# Mutating a minibinder against an NADPH-dependent FMN reductase

The target is an NADPH-dependent FMN reductase from Lysinibacillus.

Target sequence: MILILSGSPRKNSINSGLAKYIQNAYEQYNVESLIFDLSSTQLPLFTDEESDYDNENVQKLLKYVEKATSIVICTPEYHNAVSGALKNCLDFLNRDHFFNKKILMFVAGCHGKGGINALNNLRLIMRGVAADVSPQQHVIDGEYFDEEQNLVHEEHQLIVKELIYSLVQFTETKV

Starting binder: SKLRRAFIRFFDRLVKENEDLDRAELERALREFLKQHNASAAEREEIEAFAFRLFAWAMAKRAKERQ

Computed backbone of the complex, before any changes:
Amino acid sequence: MILILSGSPRKNSINSGLAKYIQNAYEQYNVESLIFDLSSTQLPLFTDEESDYDNENVQKLLKYVEKATSIVICTPEYHNAVSGALKNCLDFLNRDHFFNKKILMFVAGCHGKGGINALNNLRLIMRGVAADVSPQQHVIDGEYFDEEQNLVHEEHQLIVKELIYSLVQFTETKV
Amino acid sequence: SKLRRAFIRFFDRLVKENEDLDRAELERALREFLKQHNASAAEREEIEAFAFRLFAWAMAKRAKERQ
């Protein structure tokens, strides 16, 4: 199962649209995926206390991460970094949660230039939890989404498909 | 890579247009694709591995749809 973590806290965000596109592209070929969307599933502020983990949405996050074999992370770029919502979400996780999982990173919603700083920031965060991060990554400008946050540009659709299909590792089956 | 993306476009069409796609048909289509793009030996090996993964997923999808 692939976990798609949408890091934007903003309702109807481009990152939610990208997460939906990725899930549909996985579903096209019977790849199971779940979306954890920070715009609709609110987490408490991380306080490094055991009581943080009593929260039902924190428990839902932990269950989704435990079931996942790979994680696709989508984030906006806020102040050269990931969103505060995403950083807070990741603070509930440790290196045991990331063990044996491949990570793929996207930034969506940049204004023609940018996204690389958020990708570098996320890569540094992932190093802190010893995550296995794909060297492949991509920034998708907001202009490639329509008014309903659908990814509509064919070239970027193919880039996304290339990355998310390359992430999935199954035993080859000769039919 | 540009070759993988071209293959994804090609494969999506192949699945859409061929309701009874089987391995022999995939292998023929794949040989034609690789020839058309003048793929190197290394590129052939990479694209073949990728193609058979996508094929296995596509066939699993069709099997579930028949339930």
């Amino acid at each position: 199962m692939i976990l798609i973590l949408s890091g934007s806290p903003r309702k109807n965000s481009i990152n939610s649209g990208l997460a939906k596109y990725i899930q549909n592209a996985y579903e096209q070929y019977n790849v199971e995926s779940l979306i954890f969307d920070l715009s609709s599933t609110q987490l408490p502020l991380f306080t490094d206390e055991e009581s943080d983990y009593d929260n039902e949405n924190v428990q839902k996050l932990l269950k989704y991460v435990e079931k996942a074999t790979s994680i696709v992370i989508c984030t906006p770029e806020y102040h050269n970094a990931v969103s505060g919502a995403l950083k807070n979400c990741l603070d509930f996780l440790n290196r045991d949660h990331f063990f044996n999982k491949k990570i793929l990173m996207f930034v969506a919603g940049c204004h023609g230039k940018g996204g690389i700083n958020a990708l570098n920031n996320l890569r540094l965060i992932m190093r802190g939890v010893a995550a296995d991060v794909s060297p492949q990554q991509h920034v998708i400008d907001g202009e490639y989404f329509d008014e309903e946050q659908n990814l509509v540009h064919e070239e970027h659709q193919l880039i996304v498909k290339e990355l998310i299909y390359s992430l999935v590792q199954f035993t080859e089956t000769k039919v | 890579s540009k070759l993988r993306r071209a293959f994804i476009r090609f494969f999506d069409r192949l699945v859409k247009e061929n309701e009874d796609l089987d391995r022999a048909e995939l292998e023929r289509a794949l040989r034609e694709f690789l020839k058309q793009h003048n793929a190197s030996a290394a590129e052939r090996e990479e694209i073949e591995a990728f193609a058979f993964r996508l094929f296995a997923w596509a066939m699993a999808k069709r099997a579930k749809e028949r339930q």

All structures and binding effects here, however plausible, are predictions rather than measurements.

## R4K + R53M

Q: The binder's Arg4, in helix 1, lies against target Glu162 and hydrogen-bonds to Ser166, while its Arg53, in helix 3, grazes Val168. What do lysine and methionine do in their places?

A: Computed binding goes up, and this design becomes the parent for further mutations. Lys4 keeps arginine's contacts, and Met53 settles against target Gln169. An uncharged side chain may fit better there, though neither mutation is tested alone.

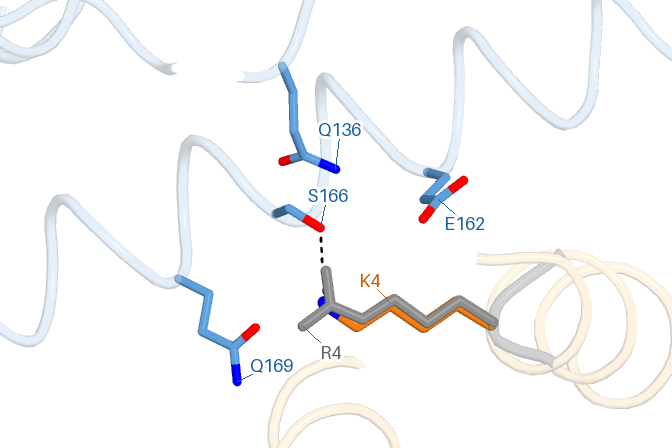
R4K near target Glu162, Ser166 and Gln169, with the old side chain gray, the new one orange and target residues blue. Each close-up shows one of several predicted models, with close polar atoms joined by dashes; the discussion ignores those that don't recur across predictions.

## D12E

Q: Binder Asp12, in helix 1, hydrogen-bonds to target Gln28 and Tyr29 and forms a salt bridge with Lys161. How does the longer glutamate compare?

A: Predicted binding is weaker, so Asp12 stays. Glu12 holds Tyr29 and Lys161 but loses the bond to Gln28, suggesting that aspartate's shorter reach positions the charge better.

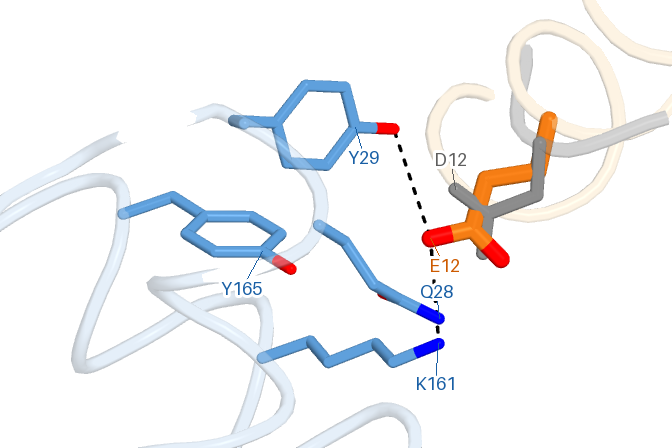
D12E with target Gln28, Tyr29, Lys161 and Tyr165.

## D12T

Q: What if threonine takes over from Asp12 beside target Gln28, Tyr29 and Lys161?

A: The modelled interaction gets much weaker, and the parent stands. The binder cannot be placed reliably, so its contacts are unknown. Neutral threonine cannot form the salt bridge, a likely cause.

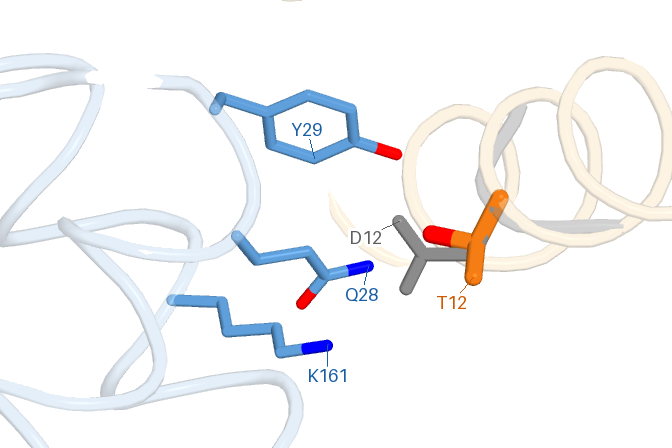
D12T overlaid on the parent's pose, with target Gln28, Tyr29 and Lys161.

## D12E + W57Q

Q: Binder Trp57, in helix 3, covers target Tyr29, Val31, Tyr165 and Val168. What happens when it becomes glutamine and Asp12, the partner of Gln28, Tyr29 and Lys161, becomes glutamate?

A: Computed binding barely moves, and neither mutation is kept. Glu12 again misses Gln28, and Gln57 touches only Tyr29. Binder Met53, Leu54 and Ala60 now reach Val168, Tyr29 and Asn30 respectively, which may offset the losses.

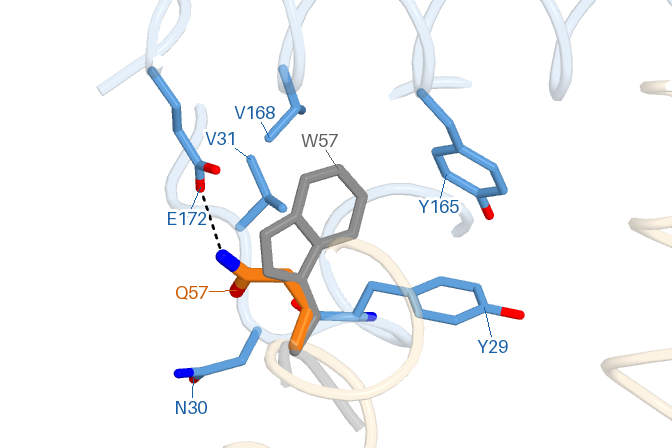
W57Q with target Tyr29, Asn30, Val31, Tyr165, Val168 and Glu172.

## F11I

Q: Binder Phe11, in helix 1, rests on target Tyr29. How does isoleucine fare there?

A: It is expected to reduce affinity, so Phe11 remains. Ile11 only brushes Tyr29, and binder Asp12 loses its hydrogen bond to that tyrosine. The branched side chain probably supports the ring less well.

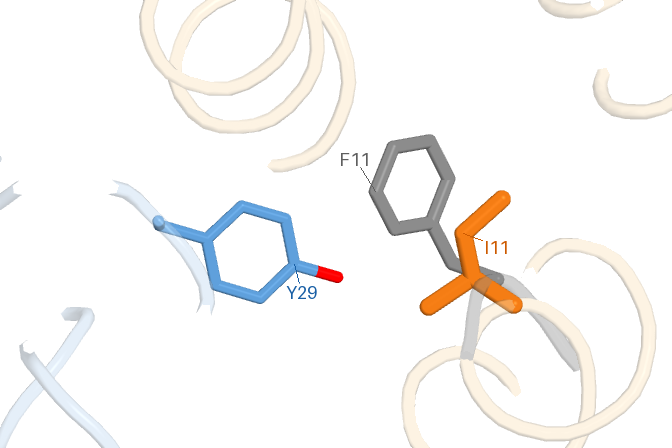
F11I beside target Tyr29.

## I8R + K61D

Q: Binder Ile8, in helix 1, nestles against target Leu158, Lys161 and Glu162. Binder Lys61, in helix 3, touches Asn30 and bonds to Glu27's backbone and charge. What follows when they become arginine and aspartate?

A: Predicted binding is far weaker, and both are dropped. No dependable pose emerges. Arg8 might clash with Lys161's positive charge, and Asp61 might repel Glu27, but their effects cannot be separated.

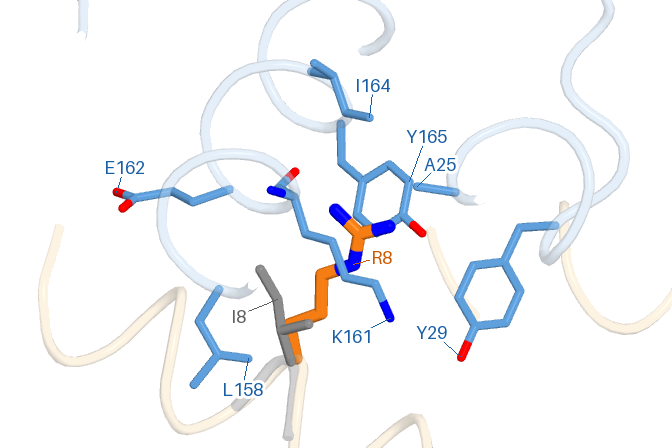
I8R overlaid on the parent's pose, with target Tyr29, Leu158, Lys161, Glu162 and Tyr165.

## F50N

Q: Binder Phe50, in helix 3, leans on target Tyr165. What does the polar asparagine do here?

A: Computed binding goes down sharply, so Phe50 is retained. Asn50 hydrogen-bonds to Gln169 instead, and binder Trp57 also loses touch with Tyr165. The new bond apparently cannot repay the lost aromatic packing.

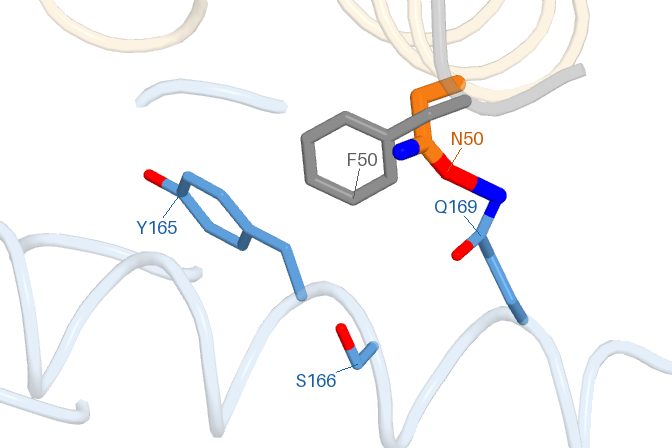
F50N with target Tyr165, Ser166 and Gln169.

## M53Y + A60T

Q: In binder helix 3, Met53 contacts target Gln169 and Ala60 skims Asn30. What comes of enlarging them to tyrosine and threonine?

A: The pair is expected to reduce affinity greatly and is discarded. Tyr53 reaches Val168 as well as Gln169, and Thr60 still only skims Asn30. Binder Trp57 comes off Tyr165, perhaps crowded by the new ring, though either mutation could be responsible.

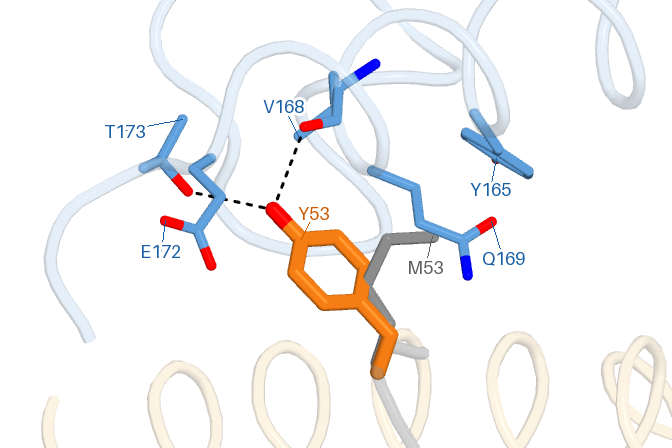
M53Y with target Tyr165, Val168, Gln169 and Glu172.

## F11Y + V15A

Q: In binder helix 1, Phe11 sits against target Tyr29 and Val15 lightly touches it. What is the effect of tyrosine at 11 and alanine at 15?

A: The modelled interaction gets weaker, leaving the parent in place. Tyr11 still meets Tyr29, while Ala15 has no lasting target contact. These small differences do not clearly explain the decline.

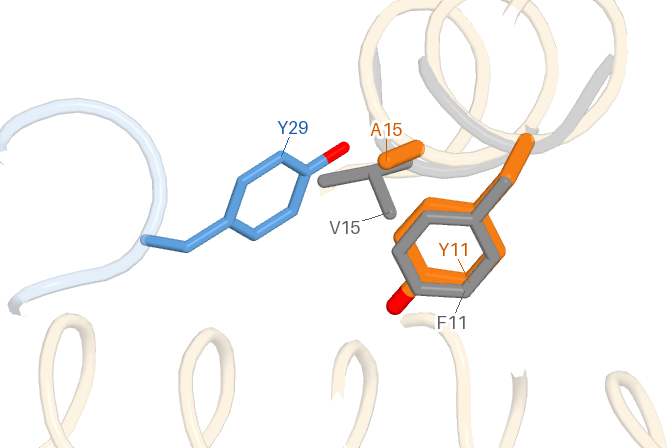
F11Y and V15A beside target Tyr29.

## R5L + R9L

Q: In binder helix 1, Arg5 forms salt bridges with target Glu155 and Glu162 and lies across Leu158 and Ile159. Arg9 pairs with Glu154 and touches Leu158. What if both become leucine?

A: Predicted binding is much weaker, so the arginines stay. Leu5 preserves the packing, Leu9 hardly reaches the target, and the salt bridges vanish. This acidic stretch probably needs positive partners.

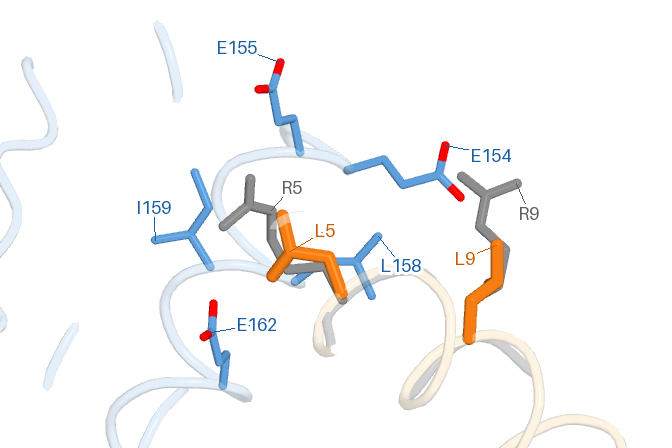
R5L and R9L with target Glu154, Glu155, Leu158, Ile159 and Glu162.

## S1T + D12T

Q: The binder's terminal Ser1 hydrogen-bonds through its backbone to target Glu162, and Asp12 engages Gln28, Tyr29 and Lys161. How does threonine do at both positions?

A: Computed binding falls steeply, and the design is set aside. Thr1 keeps the backbone bond, Thr12 bonds only to Tyr29, and binder Ile8 slips off Leu158. Given D12T's result alone, losing aspartate is probably explanation enough.

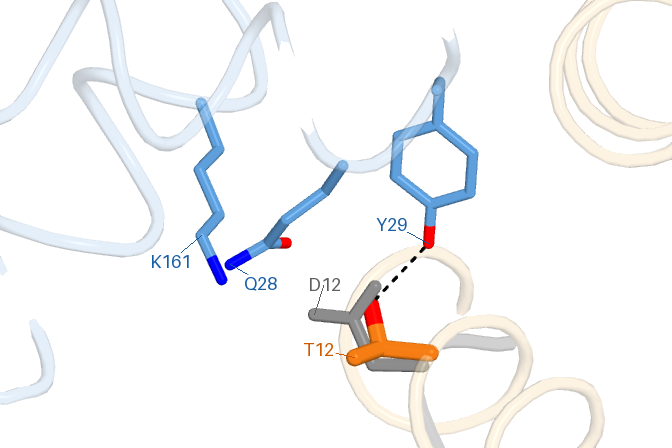
D12T with target Gln28, Tyr29 and Lys161.

## R5Y

Q: Binder Arg5 spans target Leu158 and Ile159 and pairs with Glu155 and Glu162. What does tyrosine make of this site?

A: The modelled interaction gets far weaker, so Arg5 is kept. Like leucine, Tyr5 retains the packing without the salt bridges, which points to charge as the missing ingredient.

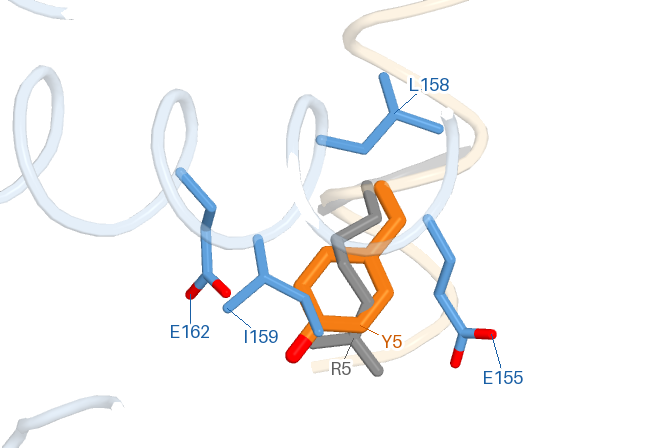
R5Y with target Glu155, Leu158, Ile159 and Glu162.

## F11L + F50V

Q: Binder Phe11 and Phe50 meet target Tyr29 and Tyr165 respectively. What happens with leucine at 11 and valine at 50?

A: A large drop in affinity is expected, and both phenylalanines remain. Leu11 still touches Tyr29, but Val50 contacts Gln169 instead of Tyr165, and binder Lys4 loses its bond to Ser166. The shift at 50 echoes F50N, though both mutations may contribute.

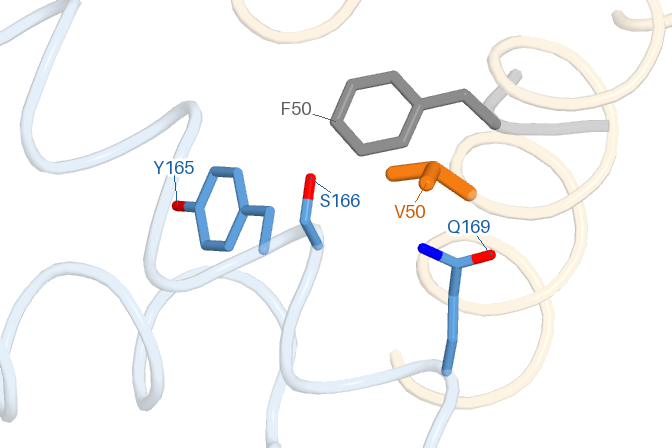
F50V with target Tyr165, Ser166 and Gln169.

## W57Q

Q: Binder Trp57 contacts target Tyr29, Val31, Tyr165 and Val168. What does glutamine do here with Asp12 left in place?

A: Predicted binding is stronger, making this design the new parent. Gln57 touches only Tyr29, while binder Met53 gains Val168, Leu54 gains Tyr29 and Lys61 gains Gln28. Removing the bulky ring may let helix 3 seat better, a benefit that D12E seems to have masked earlier.

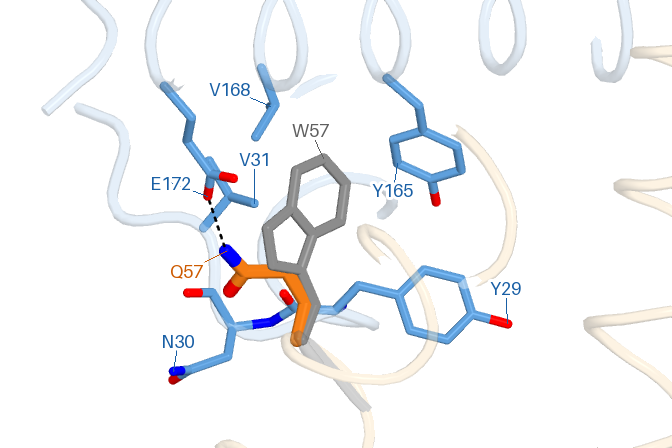
W57Q with target Tyr29, Asn30, Val31, Tyr165, Val168 and Glu172.

## L54E

Q: Binder Leu54, in helix 3, now lies against target Tyr29 and Tyr165. How does glutamate fare there?

A: Computed binding goes down markedly, so Leu54 stays. No trustworthy pose is found, but burying a charge against these aromatic rings is probably costly.

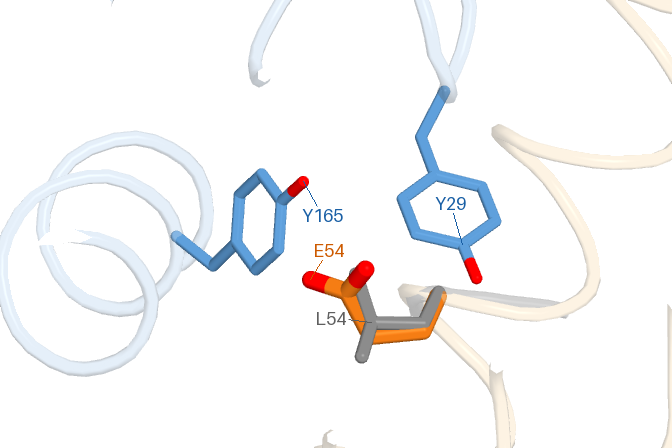
L54E overlaid on the parent's pose, with target Tyr29 and Tyr165.

## What the target wants

The best design carries R4K + R53M + W57Q, and its predicted binding is far stronger than the starting binder's.

Final binder: SKLKRAFIRFFDRLVKENEDLDRAELERALREFLKQHNASAAEREEIEAFAFMLFAQAMAKRAKERQ

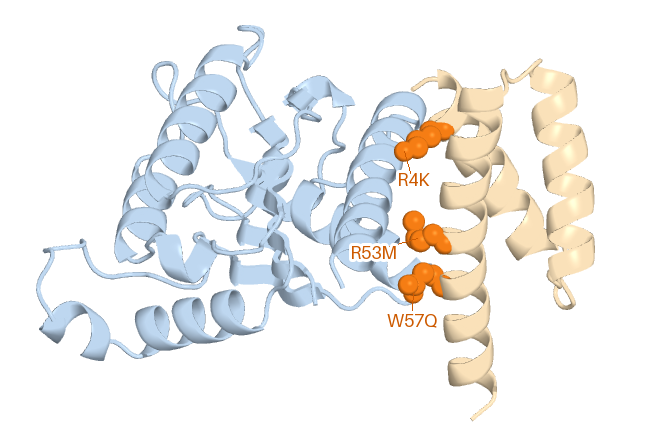
The final complex, with the target pale blue, the binder pale orange and mutated side chains as orange spheres.

On binder helix 1, the predictions favor matched charges: Arg5 and Arg9 facing the target's glutamates, and the short, acidic Asp12 joining Gln28, Tyr29 and Lys161. Around target Tyr29 and Tyr165, they favor the binder's hydrophobic Phe11, Phe50 and Leu54, with glutamine preferred to tryptophan at 57. Binder Lys4, Ile8, Met53 and Lys61 also belong to the favored interface, though each is tested only in paired mutations.

The predictions argue against neutralizing binder positions 5 or 12, lengthening Asp12, shrinking the phenylalanines at 11 and 50, or putting an acid at 54.